# Side-chain replacements in a minibinder for the ferric uptake regulator

The target, a bacterial ferric uptake regulator of the Fur family: MRTQIVPRRSDNSIVTVSAVDWERLVLAACRAEHIRLTKPRRAIIAWIAGQQTLFSTEALATAVAALPEHVGRATAYRMVEQLRETGWLSPIRTERGSYAYARTLPGHHHHAICLRCGATLIIEGCAALETLYALLETHGFAVQSHFLELTGRCRRCRVADEGRASGA

The starting binder, 73 residues long: GPRVEFDEERGVLRFRLPESAMAALRQAFPNLAAFLEKRVRRTGSREGVEIPLELLAAYTSIDFERVRRVLRQ

Here is the predicted structure of the unmutated complex.
């Protein structure tokens, strides 16, 4: 039996990706793919890393145009699409029907997203789906893939909403 | 040959990636497969494909045992 290099699998399945960890990993992926890290690209990645909530491509484009690097709008849009395609951004449909983005990791993840403030929890693993898979097997259905994204309200927003509702 | 080697000094995993293993990776870890396909295309070789361990963890949600099963067949 060979020794495995396995991260702690007994850890809780909820992960928050820090701005520093995300930025470092994205830069490492760019280097590994031999993607040139120009000043505009680095500025875009740094701005995204600093977002604590969802952001739109337009918000990014406006923000980076004001930076000393004077990043072009088309460059911002291309970079967002590239990061989405490679799994570093997750598109999320907002309550208004438009798309915003959250930082994510490119692995097999699920997300719980607060539609009020954009707070995002990364849910690692699929243990919660095992009961559903077993049920489907008893009906002869073999699951080959799944898509699971959860939306709701985070604790902070729930507390704020309950405070307003209970005012008498 | 060896299926997966770890270069501890560089923090890099090195492995052979035949098309059959790539097909399995596309099913299990599509973003990892896309990353590795680009590396194969760039280097022209499936015999010594490298990836930093922390990137592999990011691409696989830290499920290295599943990755090893796919690569070993």
């Amino acid at each position: 039996m060979r020794t495995q290099i396995v991260p702690r699998r007994s850890d809780n399945s909820i992960v928050t990706v820090s701005a520093v960890d995300w930025e470092r990993l994205v830069l490492a992926a760019c280097r590994a793919e031999h993607i040139r890290l120009t000043k505009p690209r680095r500025a875009i990645i740094a701005w995204i890393a600093g977002q604590q909530t969802l952001f739109s491509t337009e918000a990014l484009a406006t923000a980076v145009a004001a930076l000393p690097e004077h990043v072009g709008r088309a460059t911002a849009y291309r970079m967002v699409e590239q990061l989405r395609e490679t799994g570093w951004l997750s598109p999320i449909r907002t309550e208004r029907g438009s798309y915003a983005y959250a930082r994510t990791l490119p692995g097999h993840h699920h997300h719980a997203i607060c539609l009020r403030c954009g707070a995002t929890l990364i849910i690692e693993g699929c243990a919660a789906l095992e009961t559903l898979y077993a049920l489907l097997e008893t009906h002869g259905f073999a699951v080959q893939s799944h898509f699971l994204e959860l939306t709701g309200r985070c604790r902070r927003c729930r507390v704020a909403d309950e405070g307003r509702a209970s005012g008498a | 040959g060896p299926r997966v080697e770890f270069d501890e000094e560089r923090g890099v995993l090195r492995f052979r990636l035949p098309e059959s293993a790539m097909a399995a990776l596309r099913q299990a870890f599509p973003n990892l497969a896309a990353f590795l396909e680009k590396r194969v295309r760039r280097t022209g070789s499936r015999e010594g494909v490298e990836i930093p361990l922390e990137l592999l963890a990011a691409y696989t949600s830290i499920d290295f045992e599943r990755v090893r099963r796919v690569l070993r067949q």

The site combined a helical surface of the target, including R24, L25, A28, A29, A32 and E33, with loop residues such as H34, W88 and P106 to H109. Binder helix 2 lay against target A32 to H34 and reached P106, while helix 3 ran from target R24 across a hydrophobic patch to G107. The binder residues that followed met target H109, E124 and P7.

Binding was never measured; both the structures and the outcomes came from a predictive model. Each mutant was made from and compared with the template, the best design up to that point.

## 1. E54D

The replacement E54D, in binder helix 3, was predicted to be harmless, with no clear gain. Like glutamate, aspartate formed a salt bridge with target R24 and rested against L25, suggesting that the charge pair tolerated a shorter side chain. The template kept E54.

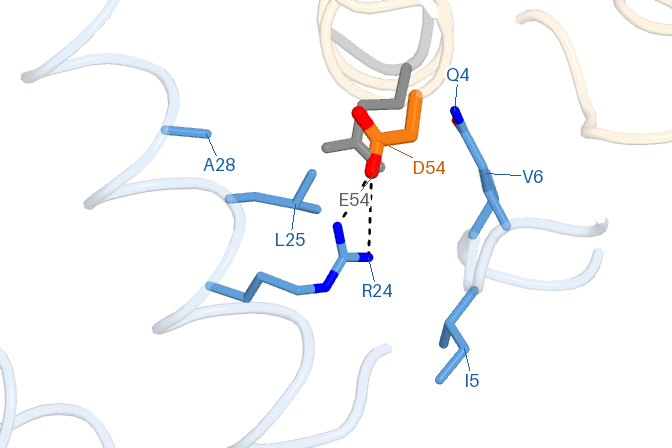
E54D near target R24, L25 and A28, with the old side chain in gray, the new in orange and target residues in blue. In every panel, a dashed line is a polar contact in that particular model; some don't hold up in repeat predictions, and the text doesn't count them.

## 2. K38R

With K38R in helix 2, the design was more likely to bind, by the model. Lysine had only grazed target E33 and T86, whereas arginine made a salt bridge with E33, and the binder shifted on the site. Since both residues are positive, arginine's longer reach and broad guanidinium group probably made the difference. This mutant became the template.

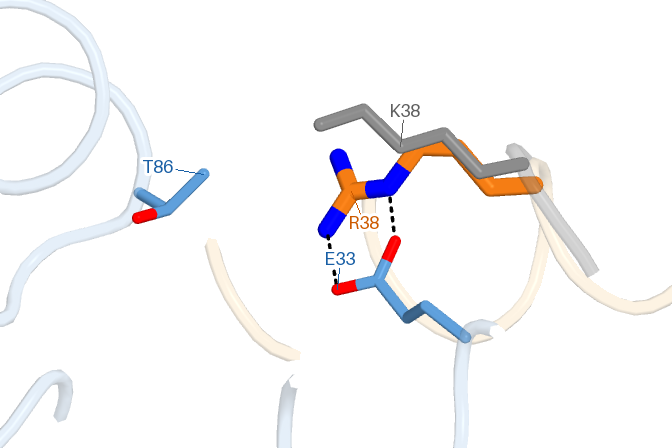
K38R with target E33 and T86.

## 3. Q27I and A58S

Together, Q27I in helix 1 and A58S in helix 3 were predicted to be very harmful. Binder Q27 had scarcely reached target Q144, but A58 had sat against P106 and made a main-chain hydrogen bond with the backbone of G107. The mutant could not be placed reliably. A hydroxyl may have been unwelcome beside the nonpolar proline ring, although the effects of the two replacements could not be separated. Neither was kept.

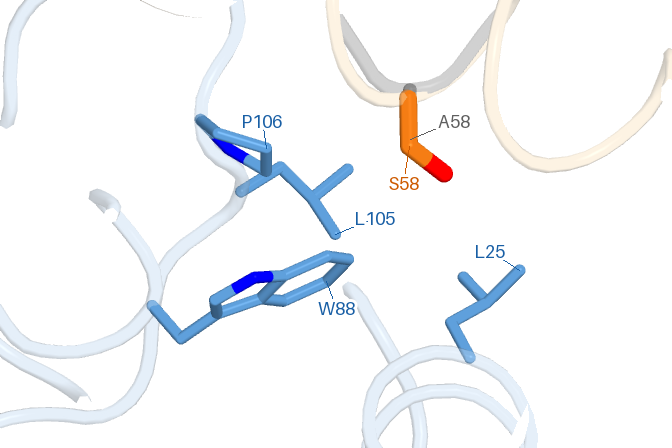
A58S among target L25, W88, L105 and P106.

## 4. S61R

By the model, S61R in the loop after helix 3 made binding far less likely. In the current template, serine hydrogen-bonded to the backbone of target H108 and lay against E124. With arginine, no convincing complex emerged, despite the nearby acid. A long side chain may not have fitted where serine approached the target backbone, and S61 stayed.

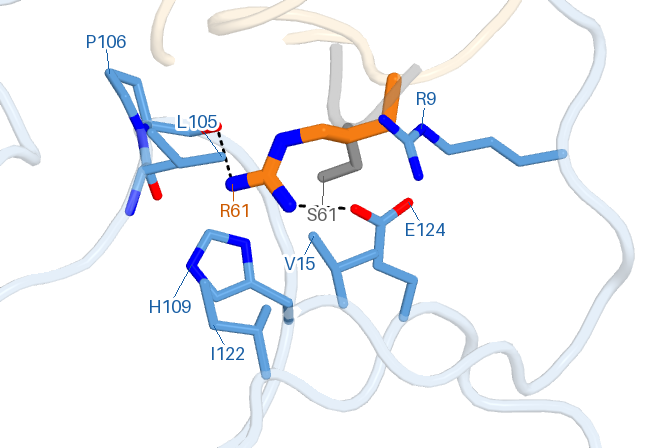
S61R near target R9, L105, H109 and E124.

## 5. A58V

A58V, made alone, was predicted to be severely harmful and was discarded. Alanine had fitted against target P106 with its backbone bonded to G107; valine left the binder's position uncertain. Because valine is also nonpolar, shape was the likelier problem: branching next to the main chain could have prevented the two backbones from meeting.

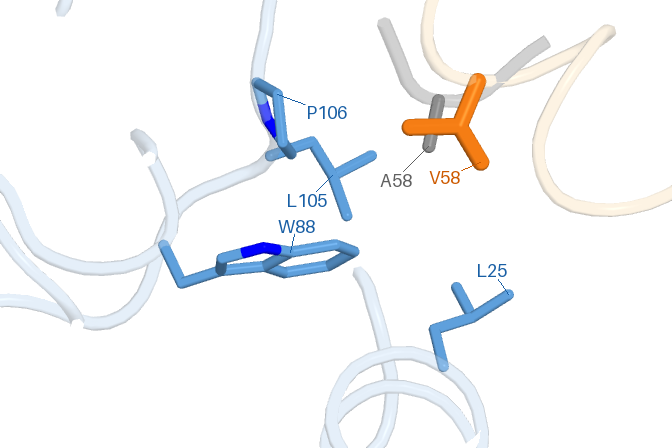
A58V among target L25, W88, L105 and P106.

## 6. N31S

The helix 2 mutant N31S was less likely to bind, by the model. Asparagine had both touched target P106 and hydrogen-bonded to its backbone. Serine bonded to the backbone of G107 instead, the binder moved, and binder R39 gained a hydrogen bond to target H34. These new bonds apparently did not repay the lost hold on P106, so N31 was retained.

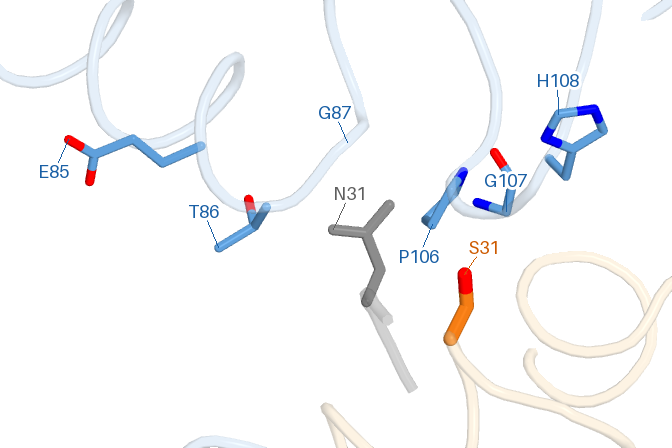
N31S beside target G87, P106, G107 and H108.

## 7. Y59S and V70N

The combination of Y59S in helix 3 and V70N in helix 4 was predicted to be highly harmful. Tyrosine had leaned on target P106, while valine had no lasting contact with the target. The mutant had no dependable bound arrangement and was dropped. Losing the packing of an aromatic ring on proline was a plausible cause, but a polar residue at binder position 70 might also have disturbed the fold.

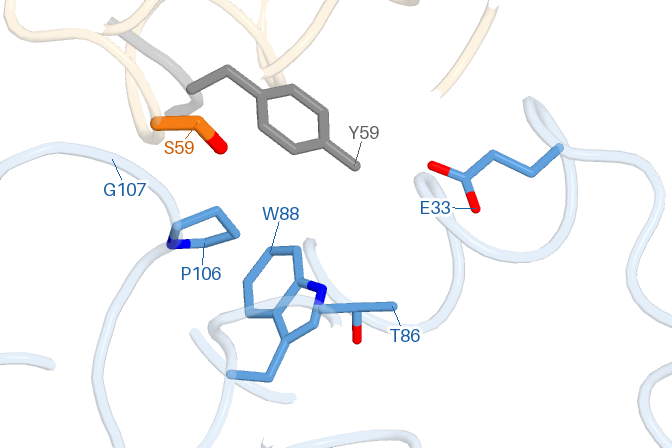
Y59S with target E33, T86, W88 and P106.

## 8. S61L

Binding became less likely, by the model, with S61L. Leucine lay against target L105, H109 and E124, but could not reproduce serine's hydrogen bond to the H108 backbone. Taken with S61R, this suggested that a small polar group served the binder loop better than a larger contact surface. The template was unchanged.

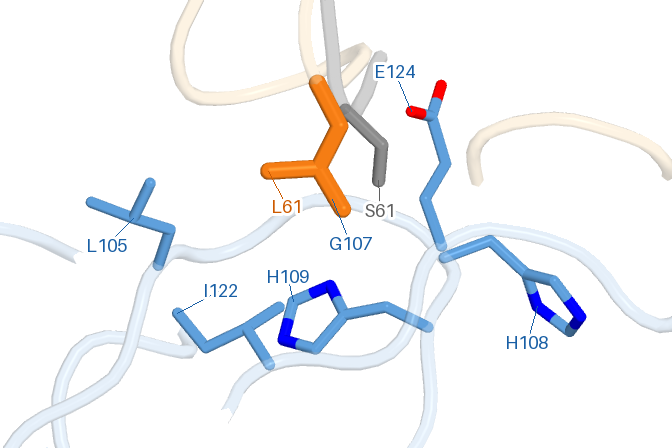
S61L near target L105, H108, H109 and E124.

## 9. R39E

R39E, a charge reversal in helix 2, was predicted to be harmful and was not adopted. Arginine had donated a hydrogen bond to the backbone of target A32; glutamate merely brushed A32 and H34. Binder R42 gained a hydrogen bond to target H34, while binder L55 lost contact with target L25. The cost may therefore have arisen partly away from the replaced residue, or from bringing an acid near target E33.

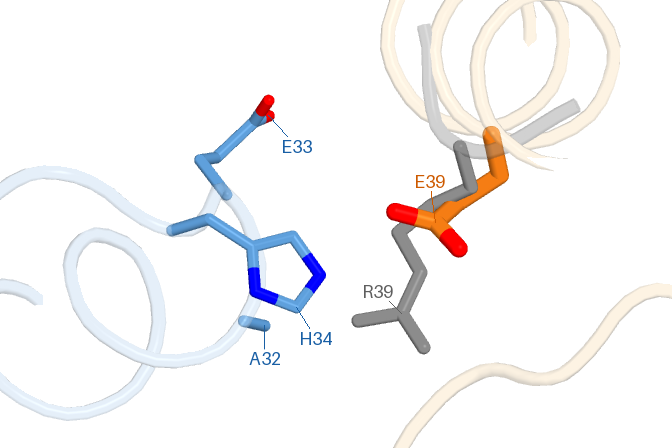
R39E beside target A32, E33 and H34.

## 10. L55E

The helix 3 replacement L55E left the design much less likely to bind, by the model. Leucine had nestled among target L25, A28, A29 and W88, and the glutamate mutant found no well-defined place on the target. Burying a carboxylate in this nonpolar patch would presumably have stripped it of water without supplying a countercharge. L55 remained.

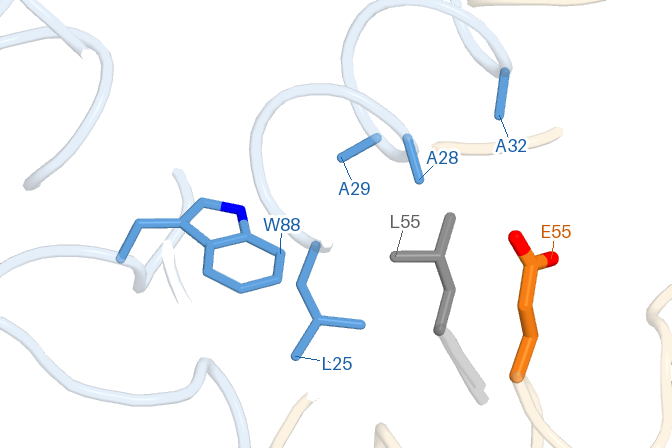
L55E, overlaid on the template's pose, with target L25, A28, A29 and W88.

## 11. R39N

R39N was predicted to be very harmful, and the template stood. Arginine had reached the backbone of target A32, but with asparagine the complex was too uncertain for contacts to be assigned. Loss of that bond could not explain the severity, since glutamate had also lost it at less cost. Asparagine's low preference for helices may have contributed.

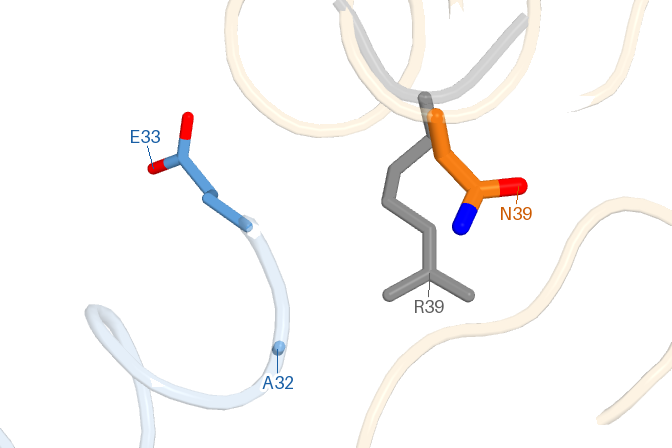
R39N, overlaid on the template's pose, with target A32 and E33.

## 12. A58W and I62W

By the model, the mutant carrying A58W in helix 3 and I62W in the following loop was less likely to bind. It adopted a different pose, in which binder W58 met target V17, D21, L25 and L105 in place of alanine's partners, P106 and G107. At binder position 62, neither the template's isoleucine nor tryptophan made a persistent contact. The indole probably could not fit alanine's space, though its effect was not isolated. Both replacements were set aside.

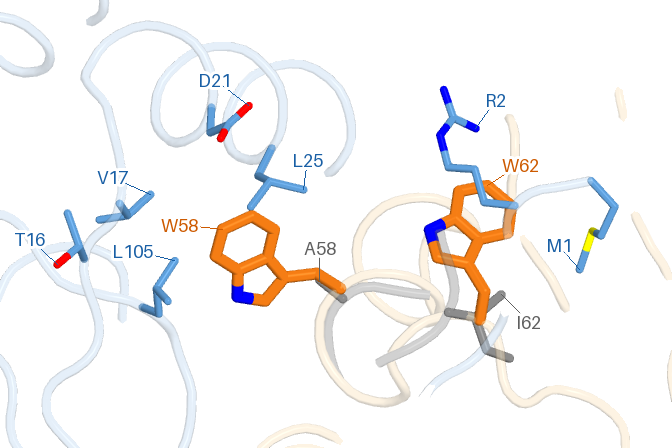
A58W and I62W, with the template overlaid on the mutant's pose, shown with target V17, D21, L25 and L105.

## 13. R39Q and V67L

Together, R39Q in helix 2 and V67L in helix 4 were predicted to be very helpful. Glutamine gave up arginine's bond to the backbone of target A32 and made no consistent contact of its own; neither valine nor leucine at position 67 engaged the target steadily. The binder shifted, however, and its R42 took over hydrogen bonding to the A32 backbone.

Glutamine, uncharged and better suited to helices than asparagine, may have permitted this exchange, or leucine may have adjusted the binder's internal packing. The contacts did not settle which replacement mattered. Both entered the template.

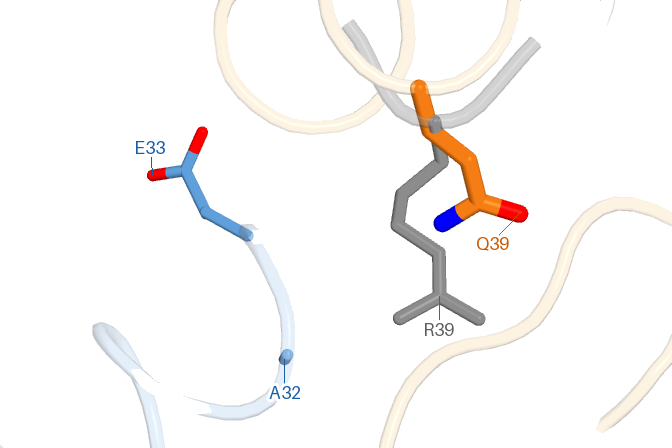
R39Q with target A32 and E33.

## 14. I62G

The loop replacement I62G made the design more likely to bind, by the model, and was carried forward. Isoleucine had no regular partner on the target, and glycine only skimmed P7, so direct contacts did not explain the gain. Glycine's backbone freedom may have let the loop settle more comfortably.

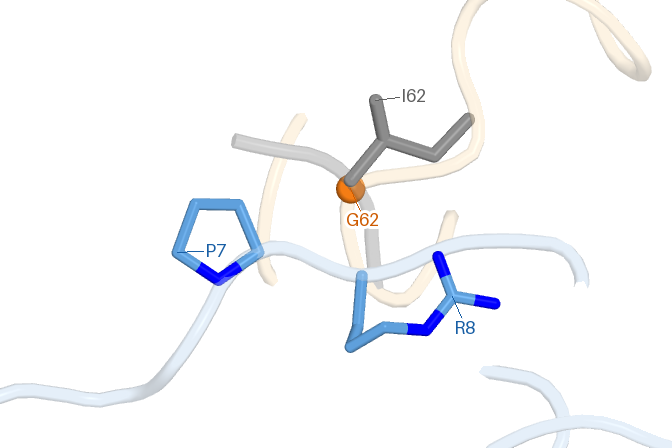
I62G near target P7 and R8.

## 15. Y59R

With Y59R, binding was far less likely, by the model. Tyrosine had rested on target P106, whereas the arginine mutant yielded no trustworthy complex. This single replacement supported what the Y59S and V70N pair had only suggested: the flat aromatic ring probably suited proline in a way that a small polar or flexible charged side chain did not. Y59 was kept.

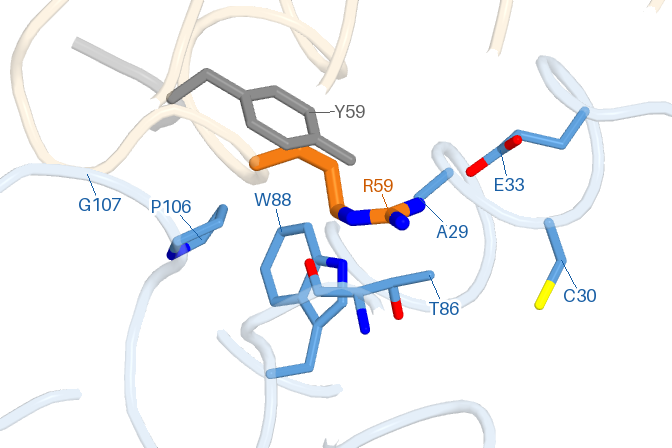
Y59R, overlaid on the template's pose, with target E33, W88, P106 and G107.

## 16. N31D

N31D was predicted to be strongly harmful and was rejected. Aspartate abandoned asparagine's contacts with target P106, instead touching G107 and hydrogen-bonding to its backbone. Binder A58 also lost both its contact with P106 and its main-chain bond to G107. Although similar in shape to asparagine, charged aspartate cannot donate a side-chain hydrogen bond, and it may have competed with A58 for the backbone NH of G107.

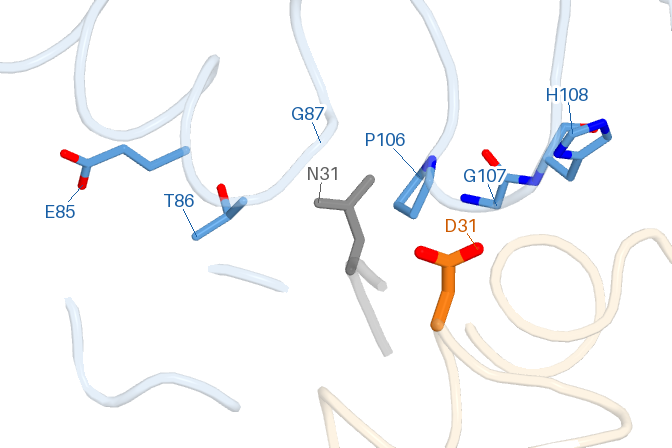
N31D beside target G87, P106, G107 and H108.

## The best design and what the target favored

The best design carried K38R, R39Q, I62G and V67L: GPRVEFDEERGVLRFRLPESAMAALRQAFPNLAAFLERQVRRTGSREGVEIPLELLAAYTSGDFERLRRVLRQ

By the model, it was far more likely to bind than the starting binder, and its interface was predicted with confidence.

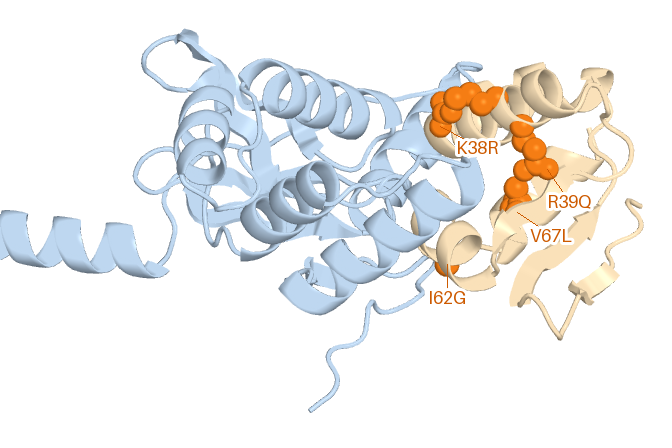
The whole final complex, with the target in pale blue, the binder in pale orange and side chains that differ from the start as orange spheres.

At the target's P106 to H108 loop, the predictions favored a close fit and hydrogen bonds to the backbone. On the binder, that meant an amide at position 31, a small alanine at 58, an aromatic ring at 59 and a small hydroxyl side chain at 61. On the target's helical surface, they favored a hydrophobic leucine at binder position 55, flanked by charge pairs: either acid at 54 for target R24, and arginine at 38 for target E33. Binder F35 and R42 covered target A32 to H34, and binder D63 touched target R9, but these were never varied.

Away from the firm contacts, the model preferred glycine at binder position 62, and glutamine at 39 together with leucine at 67. It disfavored an acid at 55, aspartate or serine at 31, added bulk at 58 or 61, loss of the ring at 59, and glutamate or asparagine at 39.